# Designing a nanobody against a bacterial L7Ae-family protein

The target is the bacterial ribosomal protein L7Ae/L30e/S12e/Gadd45.

Target sequence: MKEAKLISLLGLAQKAGKLVTGEFAVEKAVKAGKAKMVLIAADASANTKDRFRSMTAFYQVAHYEVASKEQLGSATGKMHRASVAVLDVGFCDAIKRMIEKTDQ

Starting nanobody, numbered sequentially along its chain: DVQLVESGGGLVQPGGSLRLSCAASGFIPGINAMGWFRQAPGKEREFIGAILLADGITFYAVSVKGRFTISRDNSKNTLYLQMNSLRPEDTAVYYCAAFEFDPEGLRIAYDYWGQGTLVTVSS

Co-folded model of the target and the binder:
Amino acid sequence: MKEAKLISLLGLAQKAGKLVTGEFAVEKAVKAGKAKMVLIAADASANTKDRFRSMTAFYQVAHYEVASKEQLGSATGKMHRASVAVLDVGFCDAIKRMIEKTDQ
Amino acid sequence: DVQLVESGGGLVQPGGSLRLSCAASGFIPGINAMGWFRQAPGKEREFIGAILLADGITFYAVSVKGRFTISRDNSKNTLYLQMNSLRPEDTAVYYCAAFEFDPEGLRIAYDYWGQGTLVTVSS
């Protein structure tokens, strides 16, 4: 399952100290130039998705709408999280490749 | 109960090669990923690469892509890291890790770590 692999990659990134989660923490990381990628839960509210889409576009940070709030929370050791930021380019490259191979 | 023991570290010249081994005992089916991390003195721990155990797919940090290869010997329950074209900046303690991630998102993941093996790349 593609999402299972995503959750494993995010879990690995969390163990490496290369994730932040929580909307304020993610926003802060984007504005500080530390976020290399933002993932937004596919079941986040429309208002949340729009806010992150606008913010990531402004700061020119890659974003993907994937997984559920439960899955993103679990990967980061939290209950429900609408968004996570990936701080490391190595994890970003692995995640990008996995997401972009969806239709093979 | 999973236990991980790394071996194969040592001193190697720049441009050289080294293979690290991680022997796993007490391995359980819930483990769904294994990987390598490293930590140089005074720096944060860095992801090197991992293997997803269900399909054997590997992936690597950009800093080591093309130079390092992860493989696994299921018959010996051993994970390997083949390191080629080594550079002084590869000097670090290398850690093997195994993970139980929950793909449904219902439980918090468990992790298991070895104690590490030192790799020094120097003339």

All structures and binding effects here come from computation, not experiment.

## The CDR3 and CDR2 loops

Problem 1: In the binder, D55 forms a salt bridge with target K5, F99 touches target L12 and K15, F101 covers target S8, G11 and L12, and P103 meets target A4 and Q71. What does D55E/F99S/F101M/P103I do?

Solution: The modelled interface deteriorates sharply, and no reliable pose emerges. Losing two aromatic rings is a plausible cause, though the swaps cannot be separated.

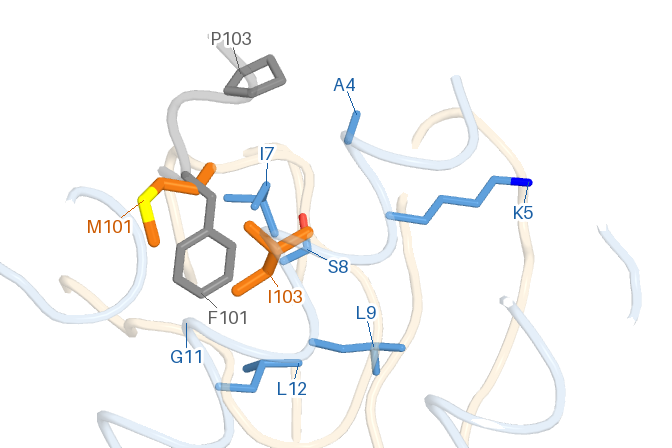
F101M/P103I laid onto the earlier pose near target A4, S8 and L12, with old side chains gray, new ones orange and target residues blue. The close-ups each come from a single predicted structure, whose polar contacts are dashed; the text counts only contacts that most of the models share.

Problem 2: Binder R107 grazes target S74, and binder I108 has no lasting contact. How does R107G/I108E fare?

Solution: It is predicted to bind better and becomes the incumbent, the design that later steps build on. Neither new residue holds the target, although binder F59 gains target G90. A more negative loop may suit this lysine-rich protein.

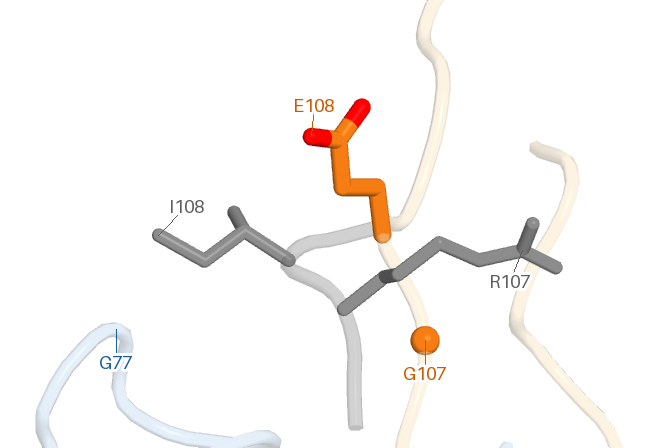
R107G/I108E beside target G77.

Problem 3: Binder D55 pairs with target K5, while binder F59 spreads over target L9, L12, G90, F91 and A94. What follows from D55E/F59L?

Solution: The modelled interaction gets stronger, and both swaps are kept. E55 rests against target K5 without the salt bridge, and L59 retains only target F91, so the contacts do not explain the gain.

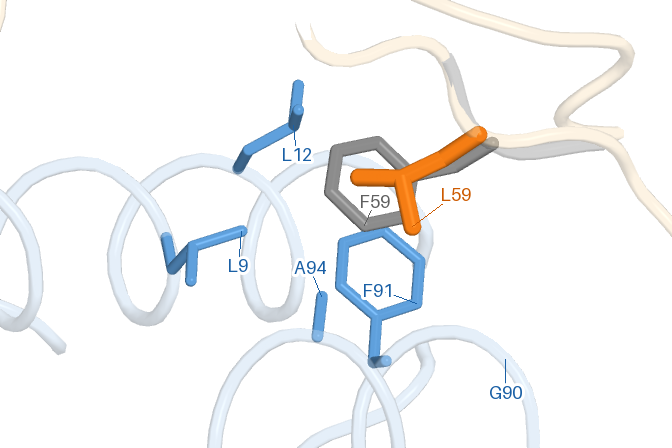
F59L among target L9, L12, G90, F91 and A94.

Problem 4: Binder E55 touches target K5, the F99 and F101 rings share target L12 and K15, and binder E104 brushes target Q71. What about E55A/F99L/F101Y/E104D?

Solution: This variant is predicted to bind far worse. Its placement is uncertain, perhaps because packing around target L12 is disturbed.

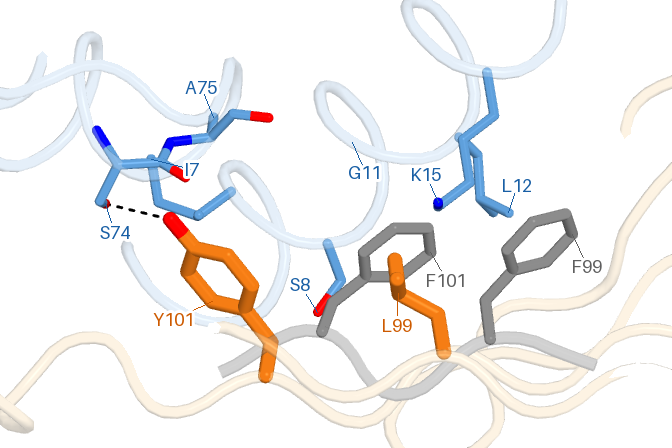
F99L/F101Y near target S8, G11, L12 and K15.

Problem 5: Binder L52 sits on target L9, and binder F99 on target L12 and K15. What happens when L52F/F99W enlarges both?

Solution: The pair is expected to reduce affinity. F52 adds target S8 and L12, W99 keeps the same partners, and binder E55 forms a salt bridge with target K5. The bulkier rings may fit less comfortably despite the added contacts.

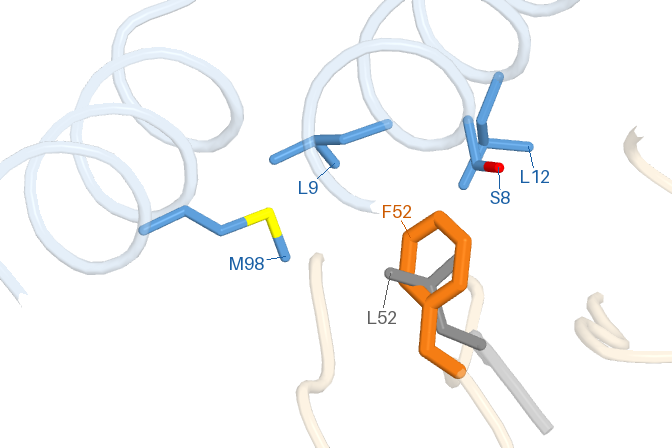
L52F with target S8, L9, L12 and M98.

Problem 6: Binder F101 covers target S8, G11, L12 and K15, and binder L106 leans on target E70. What does trimming them with F101A/L106G do?

Solution: The modelled interaction gets weaker. The nanobody shifts, with A101 touching target A4 and I7 and hydrogen-bonding through its backbone to target S8. G106 only grazes target Q71, and lost contacts with target E70 and S74 may outweigh the gains.

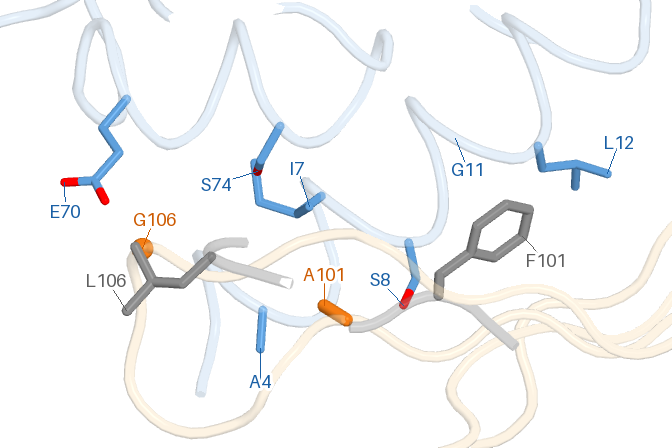
F101A/L106G near target A4, I7, S8, E70 and S74.

Problem 7: Binder D102 skims target I7, while binder L106 contacts target E70. Does D102E/L106N matter?

Solution: Predicted binding is about the same, so the incumbent stays. E102 brushes target S74 and N106 has no stable partner, suggesting that the leucine's contact is dispensable here.

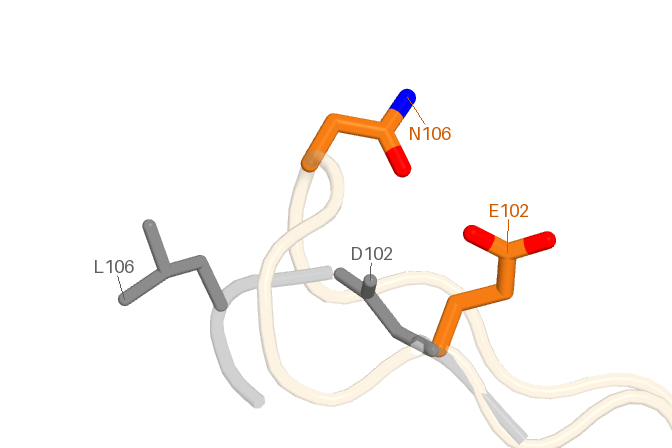
D102E/L106N, with the old binder laid onto the new pose and no target residue close enough to draw.

## Around target L9, L12 and K15

Problem 8: Binder E55 lies against target K5, and binder F99 against target L12 and K15. How does E55D/F99Q turn out?

Solution: It is predicted to weaken binding greatly, leaving no dependable pose. Polar glutamine probably replaces the ring poorly against a leucine and the hydrocarbon stem of a lysine.

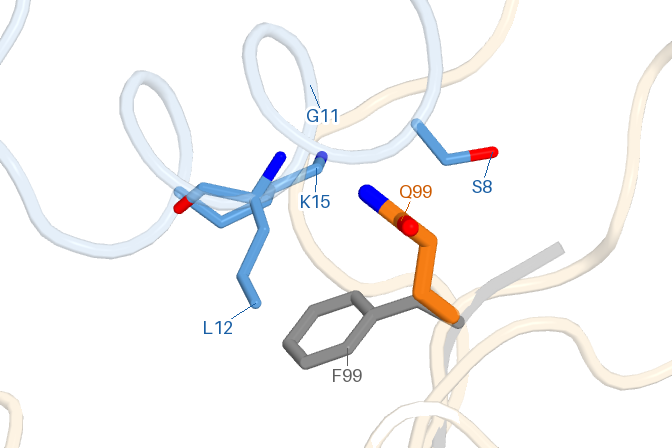
F99Q laid onto the earlier pose, beside target S8, G11, L12 and K15.

Problem 9: Binder L59 touches target F91, and binder L106 touches target E70. What do the tyrosines of L59Y/L106Y bring?

Solution: The modelled interface deteriorates. Y59 adds target L9, L12 and A94, and Y106 keeps target E70. However, binder L52 loses target L9 and binder G105 loses its hydrogen bond to target S74, so the rings may displace their neighbours.

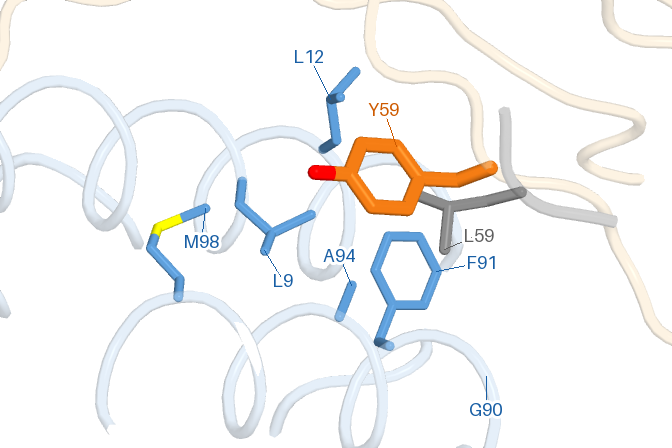
L59Y among target L9, L12, F91 and A94.

Problem 10: Binder L52 and L59 contact target L9 and F91, respectively. What is the effect of L52Y/L59R?

Solution: The swaps are expected to reduce affinity severely. No trustworthy pose results, possibly because this greasy patch accommodates a hydroxyl or a charge poorly.

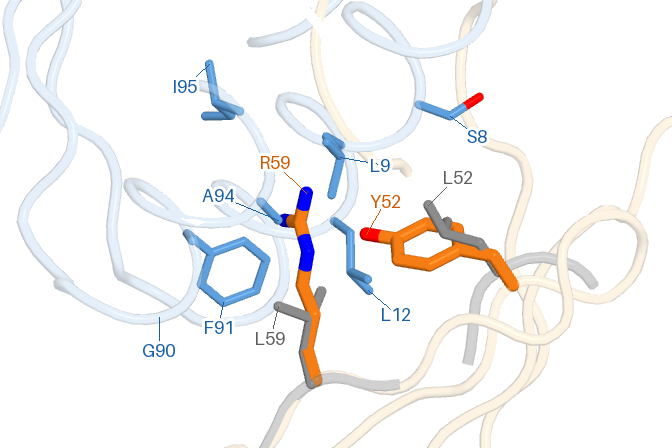
L52Y/L59R laid onto the earlier pose, near target L9, L12, F91 and I95.

Problem 11: Binder F99 rests on target L12 and K15. What happens with F99M alone, which keeps the position hydrophobic?

Solution: The modelled interaction gets much weaker, even though M99 reaches the same residues. Hydrophobicity seems insufficient, and phenylalanine's flat, rigid shape probably matters.

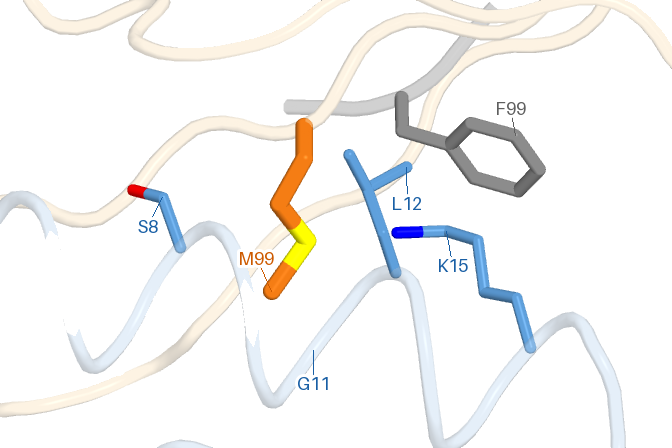
F99M beside target S8, G11, L12 and K15.

Problem 12: Binder F101 spans target S8, G11, L12 and K15. How does the matching swap, F101M, compare with the incumbent?

Solution: It is predicted to bind worse. M101 keeps only target G11 and L12, and binder G105 and L106 let go of target S74 and E70. In this pose, the ring may help brace the loop.

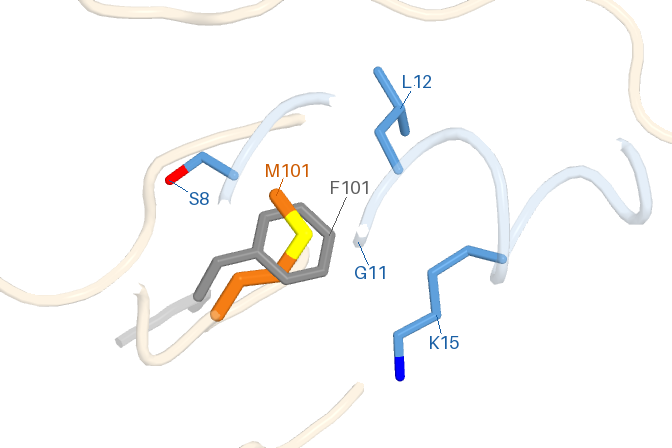
F101M beside target S8, G11, L12 and K15.

Problem 13: With binder E55 on target K5 and binder F99 on target L12 and K15, what does E55D/F99I do?

Solution: The modelled interface deteriorates badly, and the nanobody cannot be placed with confidence. Branched isoleucine likely fails to reproduce the ring's flat surface, though it is not the only swap.

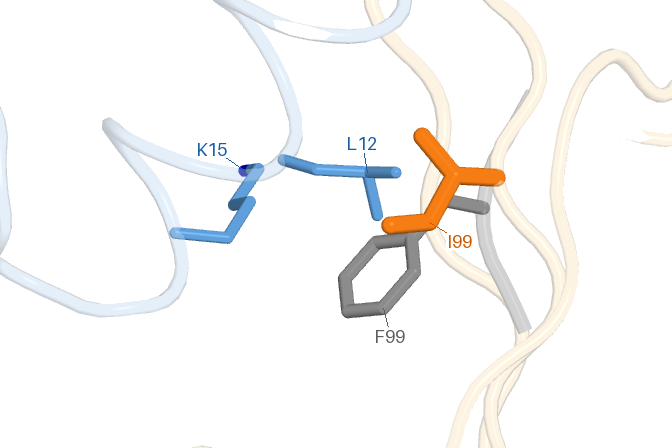
F99I next to target L12 and K15.

Problem 14: Binder D102 lightly touches target I7, and binder L106 meets target E70. What comes of D102K/L106I, which includes a charge reversal?

Solution: Expected affinity is essentially unchanged, and the incumbent remains. K102 grazes target S74, I106 grazes target E70, and binder G105 loses its hydrogen bond. Both swapped positions appear peripheral.

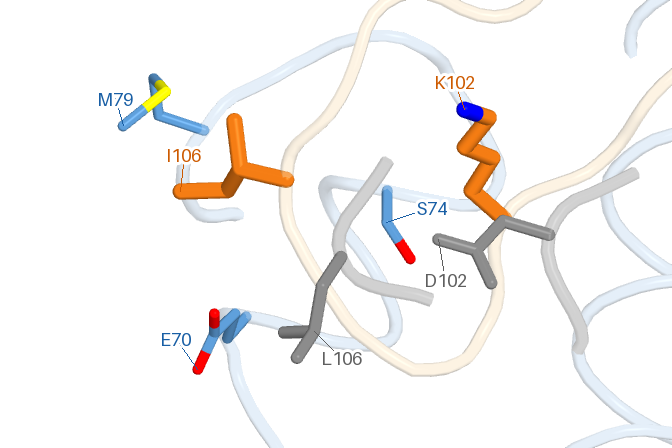
D102K/L106I near target E70, S74 and M79.

Problem 15: Binder L52 presses on target L9. How does L52M fare?

Solution: This swap is predicted to strengthen binding, giving a new incumbent. M52 reaches target S8, L9 and L12, and binder N32 gains a hydrogen bond to target S8. The flexible, unbranched chain may follow the helix surface more closely.

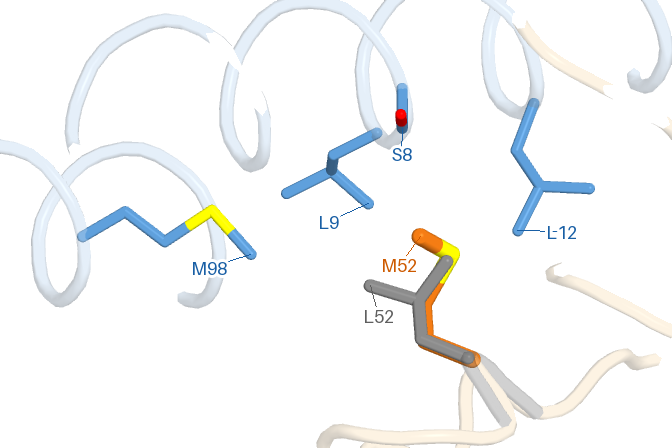
L52M with target S8, L9, L12 and M98.

## CDR3, CDR2 and the helices they face

Problem 16: Binder F101 covers target S8, G11, L12 and K15, while binder A109 has no regular partner. What does F101A/A109L do?

Solution: The modelled interaction is about as strong as before, so neither swap is kept. In a shifted pose, A101 meets target A4 and I7, and L109 meets target I7, G11 and A75. The leucine may partly replace the missing ring's packing.

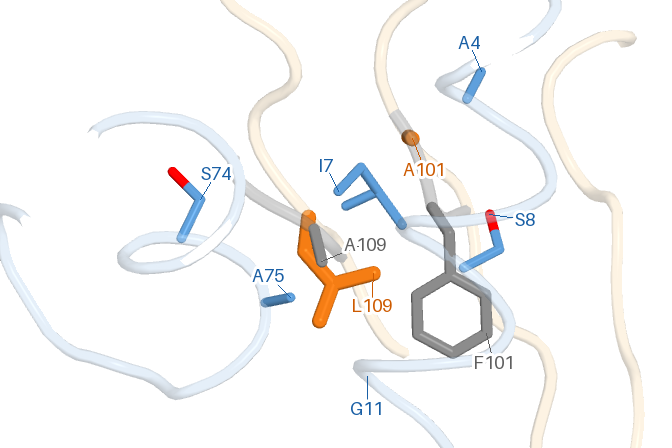
F101A/A109L, with the old binder laid onto the new pose, near target A4, I7, G11 and A75.

Problem 17: Binder A50 touches target L12, and the backbone of binder G105 hydrogen-bonds to target S74. What happens with A50I/G105S?

Solution: The design is predicted to bind much worse. I50 still touches target L12, but S105 has no lasting contact, and binder M52 and E55 lose target S8 and K5, respectively. Either small residue may be needed, alanine for space or glycine for backbone freedom.

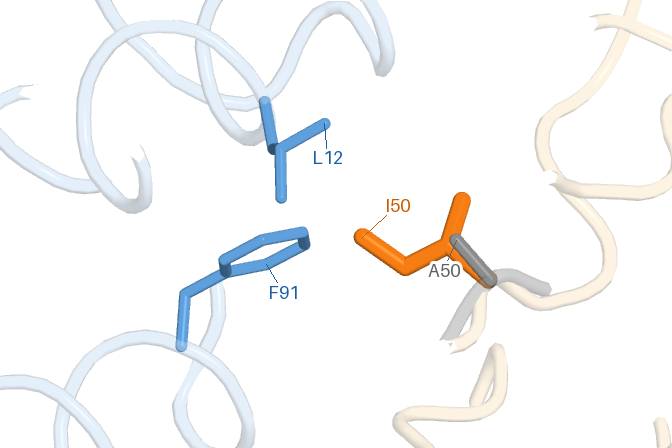
A50I beside target L12 and F91.

Problem 18: Binder P103 skims target A4 and S8, and binder E104 skims target Q71. Does P103E/E104Q make a difference?

Solution: Predicted binding holds level, and the incumbent stands. E103 settles against target A4, while Q104 still only brushes target Q71, suggesting a tolerant loop tip.

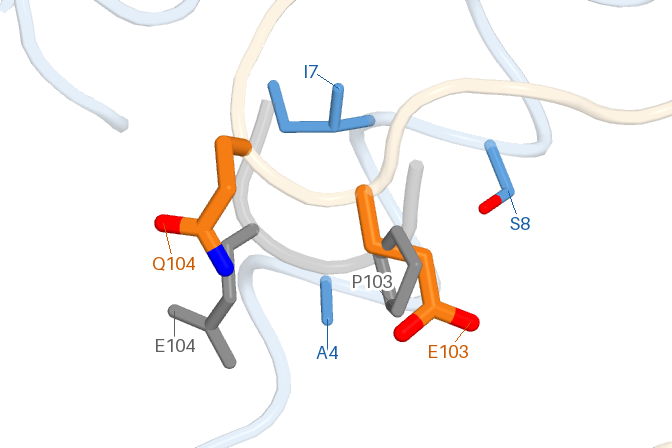
P103E/E104Q near target A4, I7 and S8.

Problem 19: Binder M52 contacts target S8, L9 and L12, and binder L59 contacts target F91. Binder E100 has no stable partner, while its neighbour F101 covers target S8, G11, L12 and K15. What does M52L/L59F/E100G/F101A yield?

Solution: The modelled interface improves, and all four swaps are kept. The nanobody shifts, placing L52 on target M98 and F59 on target G90, F91 and A94. A101 touches target A4 and I7 and makes a backbone hydrogen bond to target S8, which G100 grazes. Glycine may help the loop settle, but no swap can be credited alone.

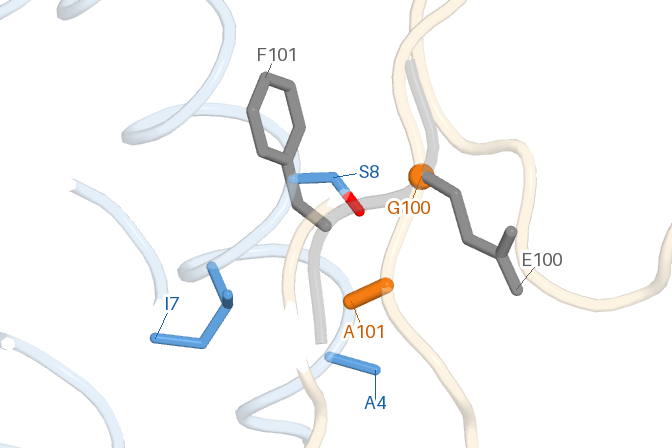
E100G/F101A, with the old binder laid onto the new pose, near target A4, I7 and S8.

## The whole interface

The best design comes from step 19: DVQLVESGGGLVQPGGSLRLSCAASGFIPGINAMGWFRQAPGKEREFIGAILLAEGITFYAVSVKGRFTISRDNSKNTLYLQMNSLRPEDTAVYYCAAFGADPEGLGEAYDYWGQGTLVTVSS

It differs from the start by D55E/E100G/F101A/R107G/I108E and is predicted to bind far better, with a confidently modelled interface.

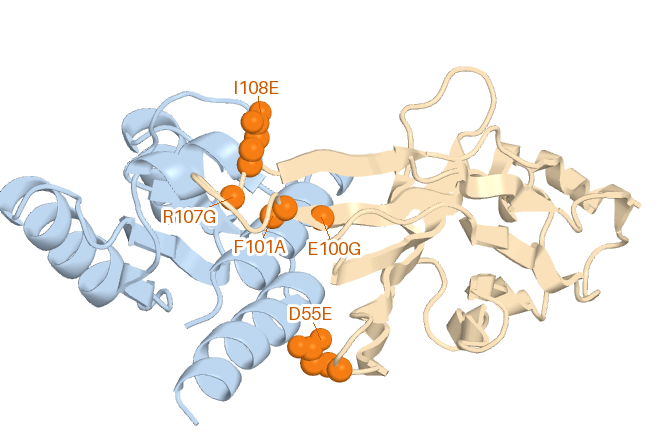
The final complex, with the target pale blue, the binder pale orange and side chains that differ from the start as orange spheres.

Above all, the predictions favor phenylalanine at binder position 99, against target G11, L12 and K15. Every variant replacing it is predicted to bind worse, although only methionine is tested alone. The binder's framework aromatics F37, F47 and W113 extend this packing across target L12, K15, A16 and F91. Acidic binder residues E55 and D111 form salt bridges with target K5 and K15, respectively.

In CDR2, the predictions favor hydrophobic side chains: leucine or methionine at 52 and leucine or phenylalanine at 59, depending on the pose. Binder position 101 also depends on context. Phenylalanine is preferred to methionine in the earlier pose, while the best design uses G100 and A101, whose backbone joins binder N32 in hydrogen-bonding to target S8.

Binder positions 102 to 104 and 106 appear to tolerate varied side chains. On the less certain evidence of combined swaps, the predictions discourage aromatic rings at binder position 52, tyrosine or arginine at 59, and enlarging A50 and G105 together. They also caution against adding bulk merely to gain contacts.